The target is a PAS domain-containing protein from Sphingosinicella, possibly one domain of it: MAIGSKVSALRRAKALPPVSTGTQERRLHLQAHNYWATLPRAGGVPLWHDFDPMLIDDRCTQSFVIDLEANEPPHLRLIGAALQVEGGVDTDVIGLADAPPGSLLMRISSYLPELLNRAVPLSVEAPYETAEGHPGIYRALLMPFTTDGTRIDVVFGVVSWRETVRESERPAAARIIPIRG

The starting design is a 92-residue helical minibinder: SEIEEKLYKLIYKAQKTWFKVQVLAFKIEKSGKTEKADKLLKKFQKEYEEMVEEYEKLEKEAGEEEKDLVEISKRTLEFIKKLLEKLEKIMQ

Predicted structure:
């Protein structure tokens, strides 16, 4: 069941405030990484059930989960309403392979191999073109978890995005950002 | 307007609660029910009840200009209710 099925009403309402600055997002990513680092480890990453995502504060509509069940195709789950609007989907769960082309869900999911290789939170900043064809920037954080200590099988993602007004606001290419600063 | 701003705040709070209930549901799916999960469920049931009370006040005060926000509020609370009911059955 998905709130995103009310896409036109949310857009008309203009209910959400403007997206935060790059400094605010880097601070959020550092805080989330520090929190993640305090959690007990099971096989190198924290247990999913120990994670409280609301400690990352007011980003619930901009978050999602990658569910990596063994012997099953991966799914994007718990897709926040703002991400549903951005991607033109009206559901909070889709197969990973079904992420709409050009959507932030697709773009951020492309970092999954790097996240799994590093097995620590991954922060990304990248230029992109919005669905309306406008230049923009997104900043994303991916955090790995395990449900049973045997492998990474849950990834929590959060992203912010905005259109850019000046070229100096856009990085030249996607970059993995050092969490410390 | 004042009613409009209150409805925006209610919608935002409801979206946060719905997200938290979805996370709880996913934890139960992956790890089973626990005493901690039962306590969280009761907490979210209380949050839901408080939001319904606020919704009922705002719905009575809302005019035609706020009808879309009232509908969004109602739908969001219905999603929360359905998921809470599902979790209640699982926790039995």
């Amino acid at each position: 069941m998905a709130i995103g099925s009310k896409v036109s009403a949310l857009r008309r309402a203009k209910a959400l405030p403007p997206v935060s600055t790059g400094t605010q997002e880097r601070r959020l990513h550092l805080q989330a990484h520090n929190y993640w680092a305090t959690l007990p480890r099971a096989g190198g990453v924290p247990l999913w059930h120990d994670f409280d995502p609301m400690l990352i504060d007011d980003r619930c509509t901009q978050s999602f989960v990658i569910d990596l069940e063994a012997n099953e195709p991966p799914h994007l789950r718990l897709i926040g309403a703002a991400l549903q609007v951005e991607g033109g989907v009206d559901t909070d769960v889709i197969g990973l392979a079904d992420a709409p082309p050009g959507s932030l869900l697709m773009r951020i999911s492309s970092y999954l191999p790097e996240l799994l290789n590093r097995a620590v939170p991954l922060s990304v900043e990248a230029p992109y073109e919005t669905a309306e064809g406008h230049p923009g920037i997104y900043r994303a954080l991916l955090m790995p978890f395990t449900t049973d200590g045997t492998r990474i099988d849950v990834v929590f993602g959060v992203v912010s995005w905005r259109e850019t007004v000046r070229e100096s606001e856009r990085p030249a290419a996607a970059r993995i950002i050092p969490i410390r600063g | 307007s004042e009613i409009e701003e209150k409805l925006y705040k209610l919608i935002y709070k409801a979206q946060k609660t719905w997200f938290k209930v979805q996370v709880l549901a996913f934890k139960i799916e992956k790890s089973g029910k626990t005493e901690k999960a039962d306590k969280l469920l009761k907490k979210f049931q209380k949050e839901y009840e408080e939001m319904v009370e606020e919704y009922e006040k705002l719905e009575k005060e809302a005019g035609e200009e706020e009808k879309d926000l009232v509908e969004i509020s109602k739908r969001t609370l219905e999603f929360i209710k359905k998921l809470l009911e599902k979790l209640e059955k699982i926790m039995q």

The binder's first helix lies across a largely nonpolar target surface that includes Trp48, Pro53, Met54, Cys60, Val65 and Leu78, bordered by the charged Asp58, Asp67, Glu69 and Arg77. All structures here are computed, and every effect on binding is an estimate that no experiment has checked. Each variant is compared with the working design, the best one so far, which at first is the starting design.

What happens with Lys27Leu in the binder's first helix and Arg75Asp in its third? Predicted binding is stronger, and both swaps enter the working design. Leu27 gives up lysine's hydrogen bonds to the backbone of target His49 and Phe51, but stays against Trp48 and His49 and adds Pro53, rings that plausibly suit a nonpolar neighbor. Position 75 has no lasting contact before or after, though the binder repositions and neither swap can take sole credit.

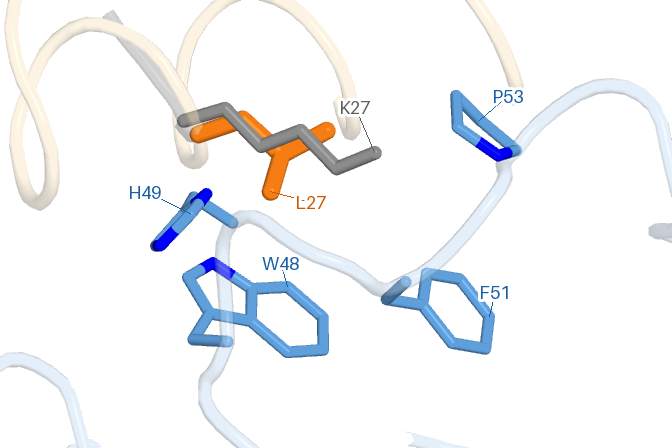
Lys27Leu, with the old side chain gray, the new one orange, and target Trp48, His49, Phe51 and Pro53 blue. In every panel, a dashed line is a polar contact in that particular model; the text goes by what most predictions agree on, which may be fewer bonds.

How does a variant with Phe26Leu in the first helix and Lys36Leu in the second fare? Predicted binding is much weaker. Leu26 keeps target Trp48, Val65 and Leu78 but loses the ring's contacts with Asp67, Arg77 and Val154. Leu36 cannot make lysine's hydrogen bonds to the target backbone at His49, Asp50 and Phe51. Either loss could contribute.

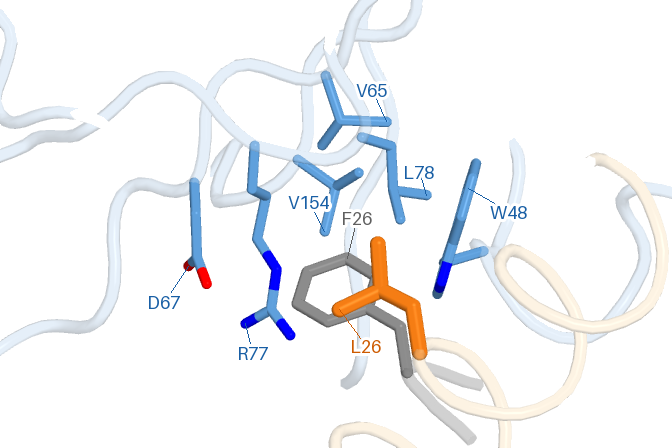
Phe26Leu among target Trp48, Val65, Arg77 and Leu78.

What about Gln15Phe and Phe26Tyr, both in the first helix? The pair is predicted to weaken binding. Position 15 trades target Thr61 for Leu10, while Tyr26 keeps phenylalanine's partners and adds a hydrogen bond to target Asp67. These contacts do not readily explain the result, although binder Lys20 and Val23 lose touch with target Ile56 and Trp48, respectively.

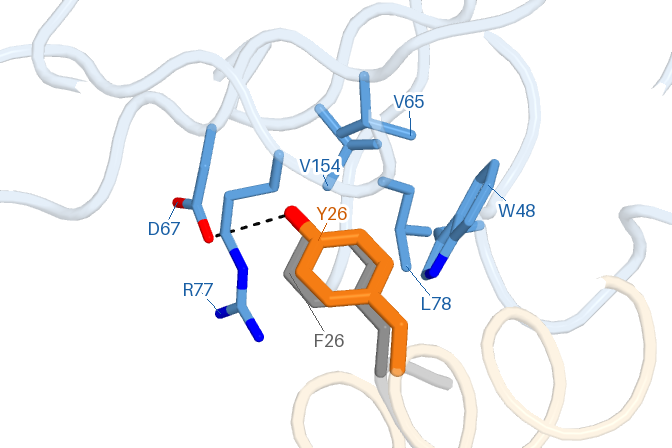
Phe26Tyr with target Trp48, Val65, Asp67 and Arg77.

What follows from Leu27Lys together with Asp75Asn? Predicted binding is weaker. Lys27 regains its hydrogen bonds to the target backbone but leaves Pro53, and as the binder moves, its Phe19 loses target Ile56 and Ser63. Position 75 still has no regular partner. This suggests that nonpolar contact at position 27 is worth more than those hydrogen bonds.

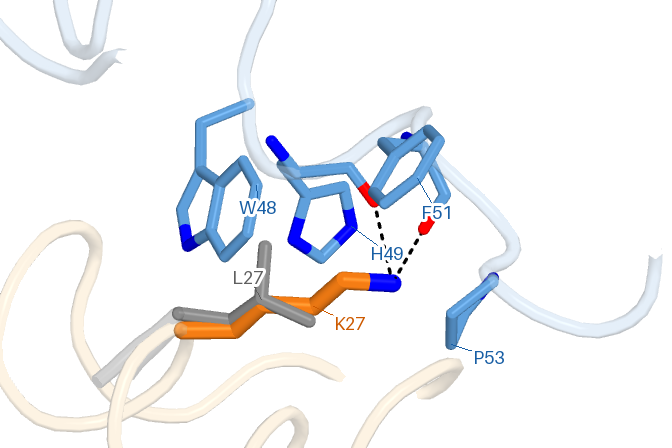
Leu27Lys beside target Trp48, His49, Phe51 and Pro53.

How do Phe19Leu and Val23Leu, a turn apart in the first helix, affect the design? They are predicted to weaken binding greatly. Phe19 lies against target Ile56, Cys60, Ser63, Leu78 and Phe156, of which Leu19 retains only Cys60. Leu23 reaches target Leu78 and Phe156 but abandons Trp48 and Phe51. Extra bulk at position 23 apparently cannot replace the neighboring ring.

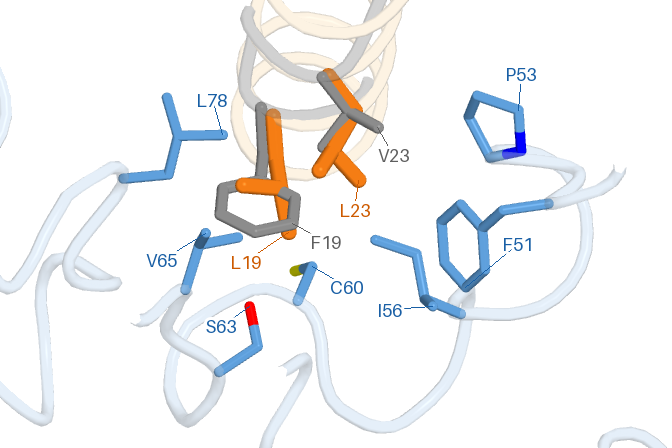
Phe19Leu and Val23Leu with target Pro53, Ile56, Cys60 and Leu78.

What comes of pairing Tyr8Glu, early in the first helix, with Lys36Leu? This variant has weaker predicted binding. Tyr8 only grazes target Lys14, and Glu8 finds no consistent partner. Leu36 rests against target Asp50 without lysine's backbone hydrogen bonds, and binder Leu40 loses target Met54. Both Lys36Leu variants share these losses, which points to a useful role for the lysine without isolating it.

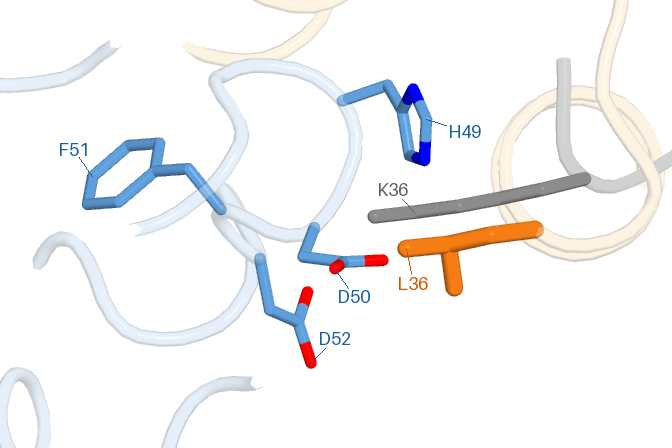
Lys36Leu near target His49, Asp50, Phe51 and Asp52.

What do Gln15Tyr and Thr34Ser, the latter in the loop after the first helix, do? They are predicted to strengthen binding, and both join the working design. Where Gln15 meets only target Thr61, Tyr15 also covers Leu10, Cys60 and Ala81 and hydrogen-bonds to the Ala81 backbone. Ser34 just brushes target His49. Tyrosine seems the likelier contributor, with a hydroxyl that the earlier Phe15 lacks.

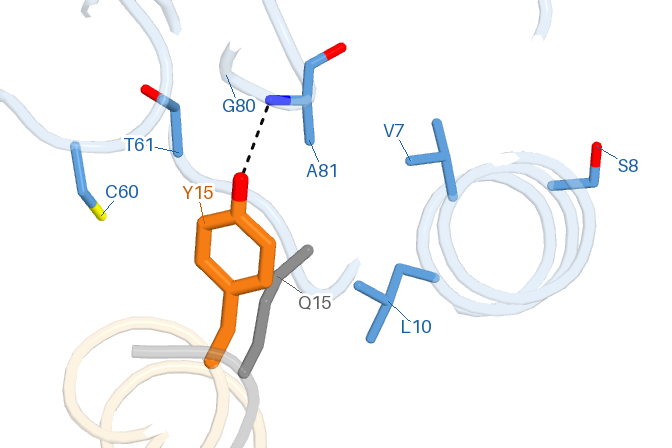
Gln15Tyr with target Leu10, Cys60, Thr61 and Ala81.

How does Phe19Leu fare alongside Ser34Gln? Predicted binding is far weaker. Leu19 holds target Ile56 and Cys60 but loses Ser63 and Leu78, whereas Gln34 skims target His49 much as serine does. Binder Val23 is unchanged this time, which supports the inference that position 19 needs the reach of a ring.

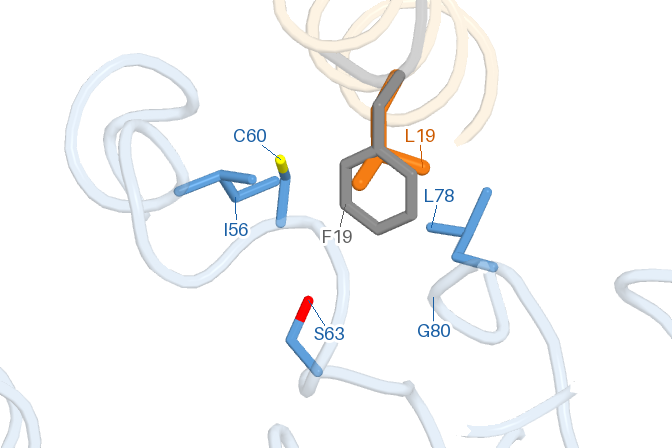
Phe19Leu among target Ile56, Cys60, Ser63 and Leu78.

What is the effect of Gln22Phe in the first helix with Ser34Gly? The variant is predicted to weaken binding sharply. Position 22 touches target Leu78 either way. Gly34 loses serine's light contact with target His49, and binder Lys36 loses its hydrogen bonds to the backbone of target Asp50 and Phe51. Glycine may loosen the loop that positions Lys36, but the swaps are not tested separately.

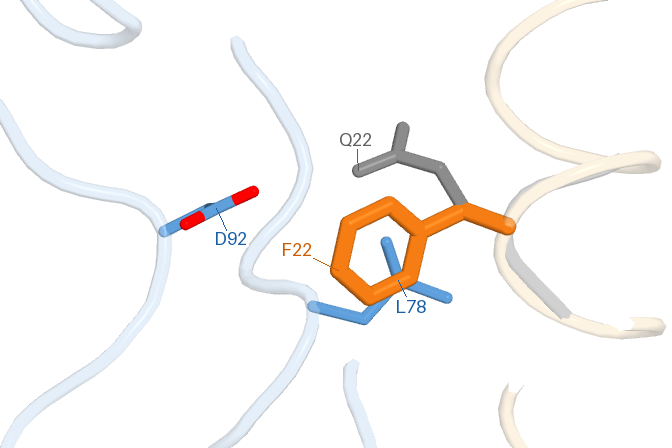
Gln22Phe beside target Leu78 and Asp92.

What happens when Phe26Ile comes with Phe79Lys in the third helix? Predicted binding is stronger, so the working design takes both. Ile26 keeps target Trp48, Val65 and Arg77 while releasing Asp67, Leu78 and Val154, and binder Lys30 now reaches that valine. Lys79 gives up phenylalanine's contacts with target Ala2 and Lys6 and sits near the similarly charged Arg12. The contacts do not explain the gain well, but position 26 evidently need not be aromatic.

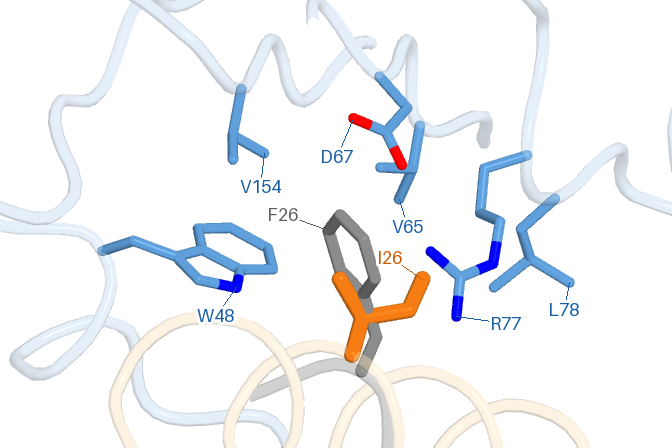
Phe26Ile with target Trp48, Val65, Arg77 and Val154.

How does the design respond to Lys20Phe and Lys30Gln in the first helix? Predicted binding becomes much weaker. Lys30 forms salt bridges with target Asp67 and Glu69 and lies along Trp48, Thr147 and Val154. Neutral Gln30 keeps only target Trp48 and Asp67, hydrogen-bonding to both. Phe20 adds target Asp57 and Cys60 to Pro53 and Met54, yet binder Phe19 and Val23 lose target Ile56. Lost charge pairing and disturbed packing may both matter.

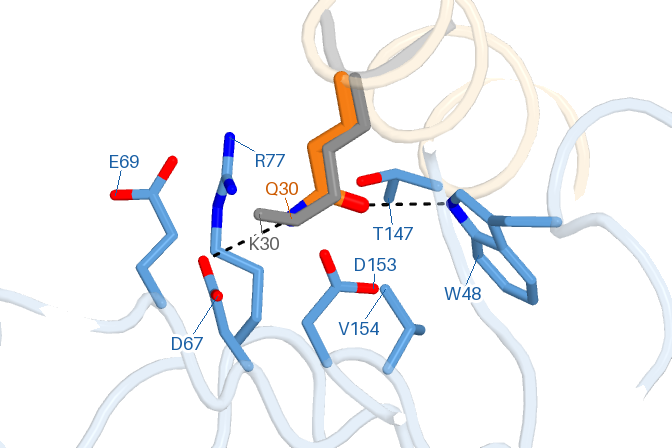
Lys30Gln near target Trp48, Asp67, Glu69 and Thr147.

Where do Tyr15Gln and Leu27Ile leave the design? Predicted binding is about the same, and neither swap is kept. Gln15 touches target Lys14 and Ala81 without tyrosine's broad coverage or backbone hydrogen bond, and Ile27 loses target Pro53. Binder Tyr8 meanwhile moves onto target Arg12, Ala13 and Leu16, which may compensate.

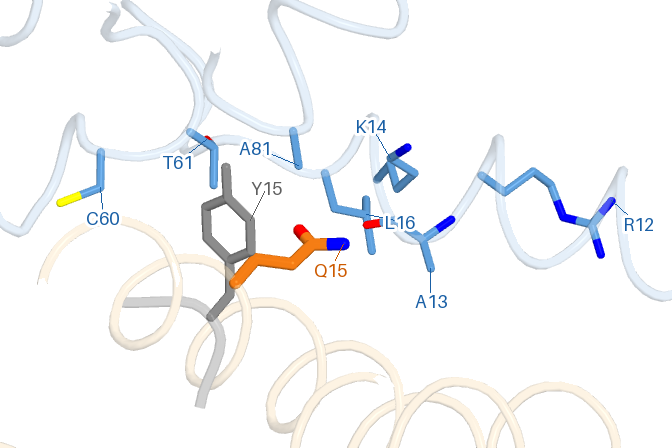
Tyr15Gln with target Arg12, Lys14, Leu16 and Ala81.

What if the same positions take Tyr15Arg and Leu27Gly? These swaps are predicted to weaken binding greatly. Arg15 loses tyrosine's partners and only grazes target Ala13 and Lys14, in a positively charged stretch that may disfavor it. Gly27, with no side chain, loses target Pro53 and hardly meets Trp48 and His49. With both patches thinned, the binder settles differently.

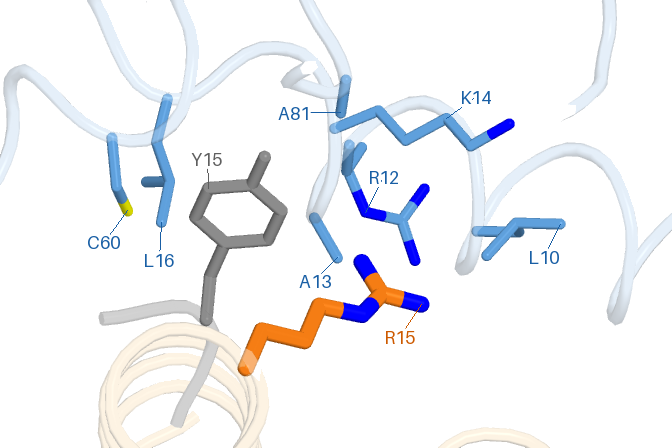
Tyr15Arg among target Arg12, Ala13, Lys14 and Ala81.

How does Leu27Asn fare with Phe44Val in the second helix? Predicted binding is far weaker. Asn27 hydrogen-bonds to target Trp48 in place of leucine's packing against Trp48, His49 and Pro53. The shorter Val44 no longer reaches target Met54, and the binder changes position. Losing nonpolar contact at both sites is a plausible cause.

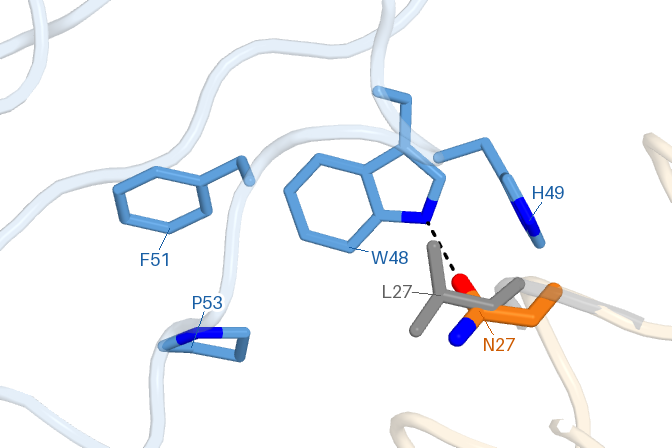
Leu27Asn beside target Trp48, His49, Phe51 and Pro53.

What results from Phe19Ile and Glu29Gln, both in the first helix? The result is much weaker predicted binding. Ile19 keeps target Ile56 and Cys60 but, like leucine, misses Ser63 and Leu78. Gln29 removes a negative charge near target Asp67 and Glu69, yet reduces the salt bridge with Arg77 to a hydrogen bond. The missing ring fits the earlier pattern, though position 29 may contribute.

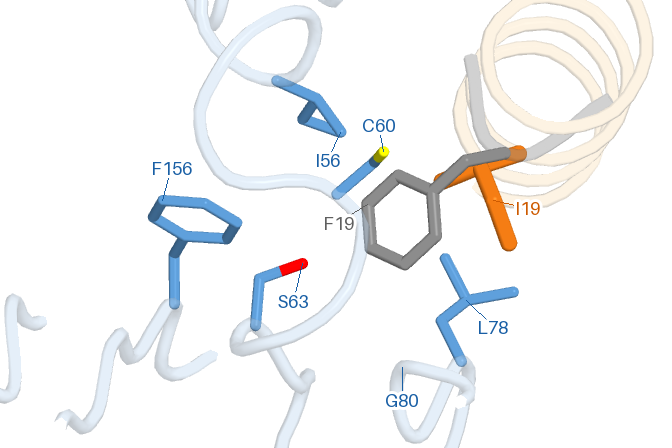
Phe19Ile with target Ile56, Cys60, Ser63 and Leu78.

And if Phe19Ile is paired with Lys30Glu? Predicted binding is again far weaker. The binder cannot be placed reliably on the target, so the new contacts are unknown. The variant removes the ring at position 19 and puts an acid where lysine pairs with target Asp67 and Glu69, which would be expected to cause repulsion.

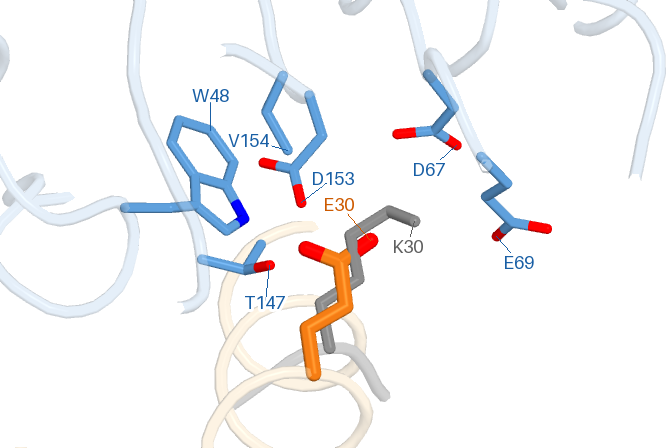
Lys30Glu with target Trp48, Asp67, Glu69 and Asp153.

What do Phe19Trp and Gln22Phe do together? Predicted binding is essentially unchanged, and the working design stays as it is. Trp19 keeps all of phenylalanine's partners and adds target Phe64, Gly80 and Phe156, while Phe22 remains against target Leu78. The site seems to have room for a larger ring, although a gain from one swap could mask a cost from the other.

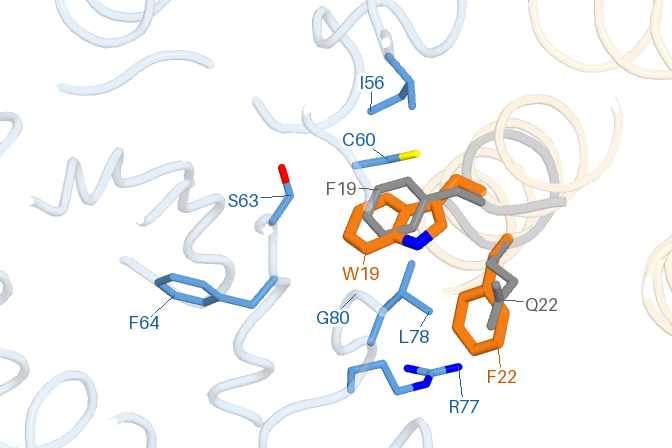
Phe19Trp and Gln22Phe among target Ile56, Cys60, Phe64 and Leu78.

The best design overall carries Gln15Tyr, Phe26Ile, Lys27Leu, Thr34Ser, Arg75Asp and Phe79Lys. Its predicted binding is much stronger than that of the starting design, and its interface is modeled with confidence.

Its sequence is: SEIEEKLYKLIYKAYKTWFKVQVLAILIEKSGKSEKADKLLKKFQKEYEEMVEEYEKLEKEAGEEEKDLVEISKDTLEKIKKLLEKLEKIMQ

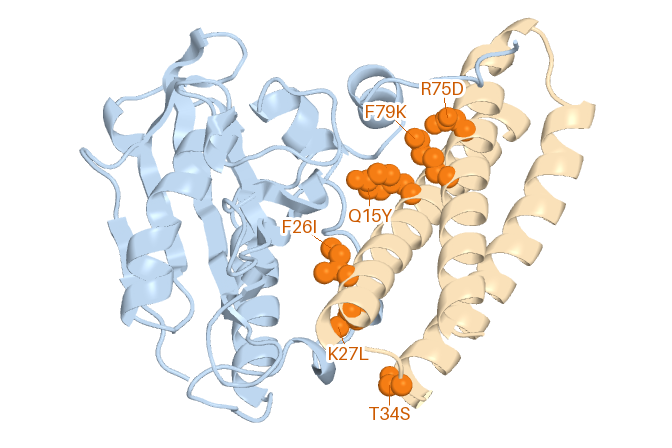
The whole final complex, with the target pale blue, the binder pale orange, and side chains that differ from the start as orange spheres.

For this target, the predictions favor an interface carried by the binder's first helix, though paired swaps make each preference an inference. The clearest is an aromatic ring at position 19, spanning target Ile56, Cys60, Ser63 and Leu78. Beside it, medium-sized nonpolar side chains, the binder's Val23, Ile26 and Leu27, gather around target Trp48. Tyrosine suits position 15, where it bonds to the target's Ala81 backbone, although glutamine does comparably alongside Ile27. Lysine is favored at binder position 30, facing target Asp67 and Glu69, and at 36, facing the target backbone at His49 and Phe51. In support, binder Leu40 and Phe44 cover target Met54, and the third helix's Asp68, Glu71 and Asp75 pair with target Arg11 or Arg12.

The predictions argue against leucine or isoleucine at binder position 19, glycine or a polar residue at 27, a neutral or acidic replacement for Lys30, and changes that cost Lys36 its hydrogen bonds to the target backbone.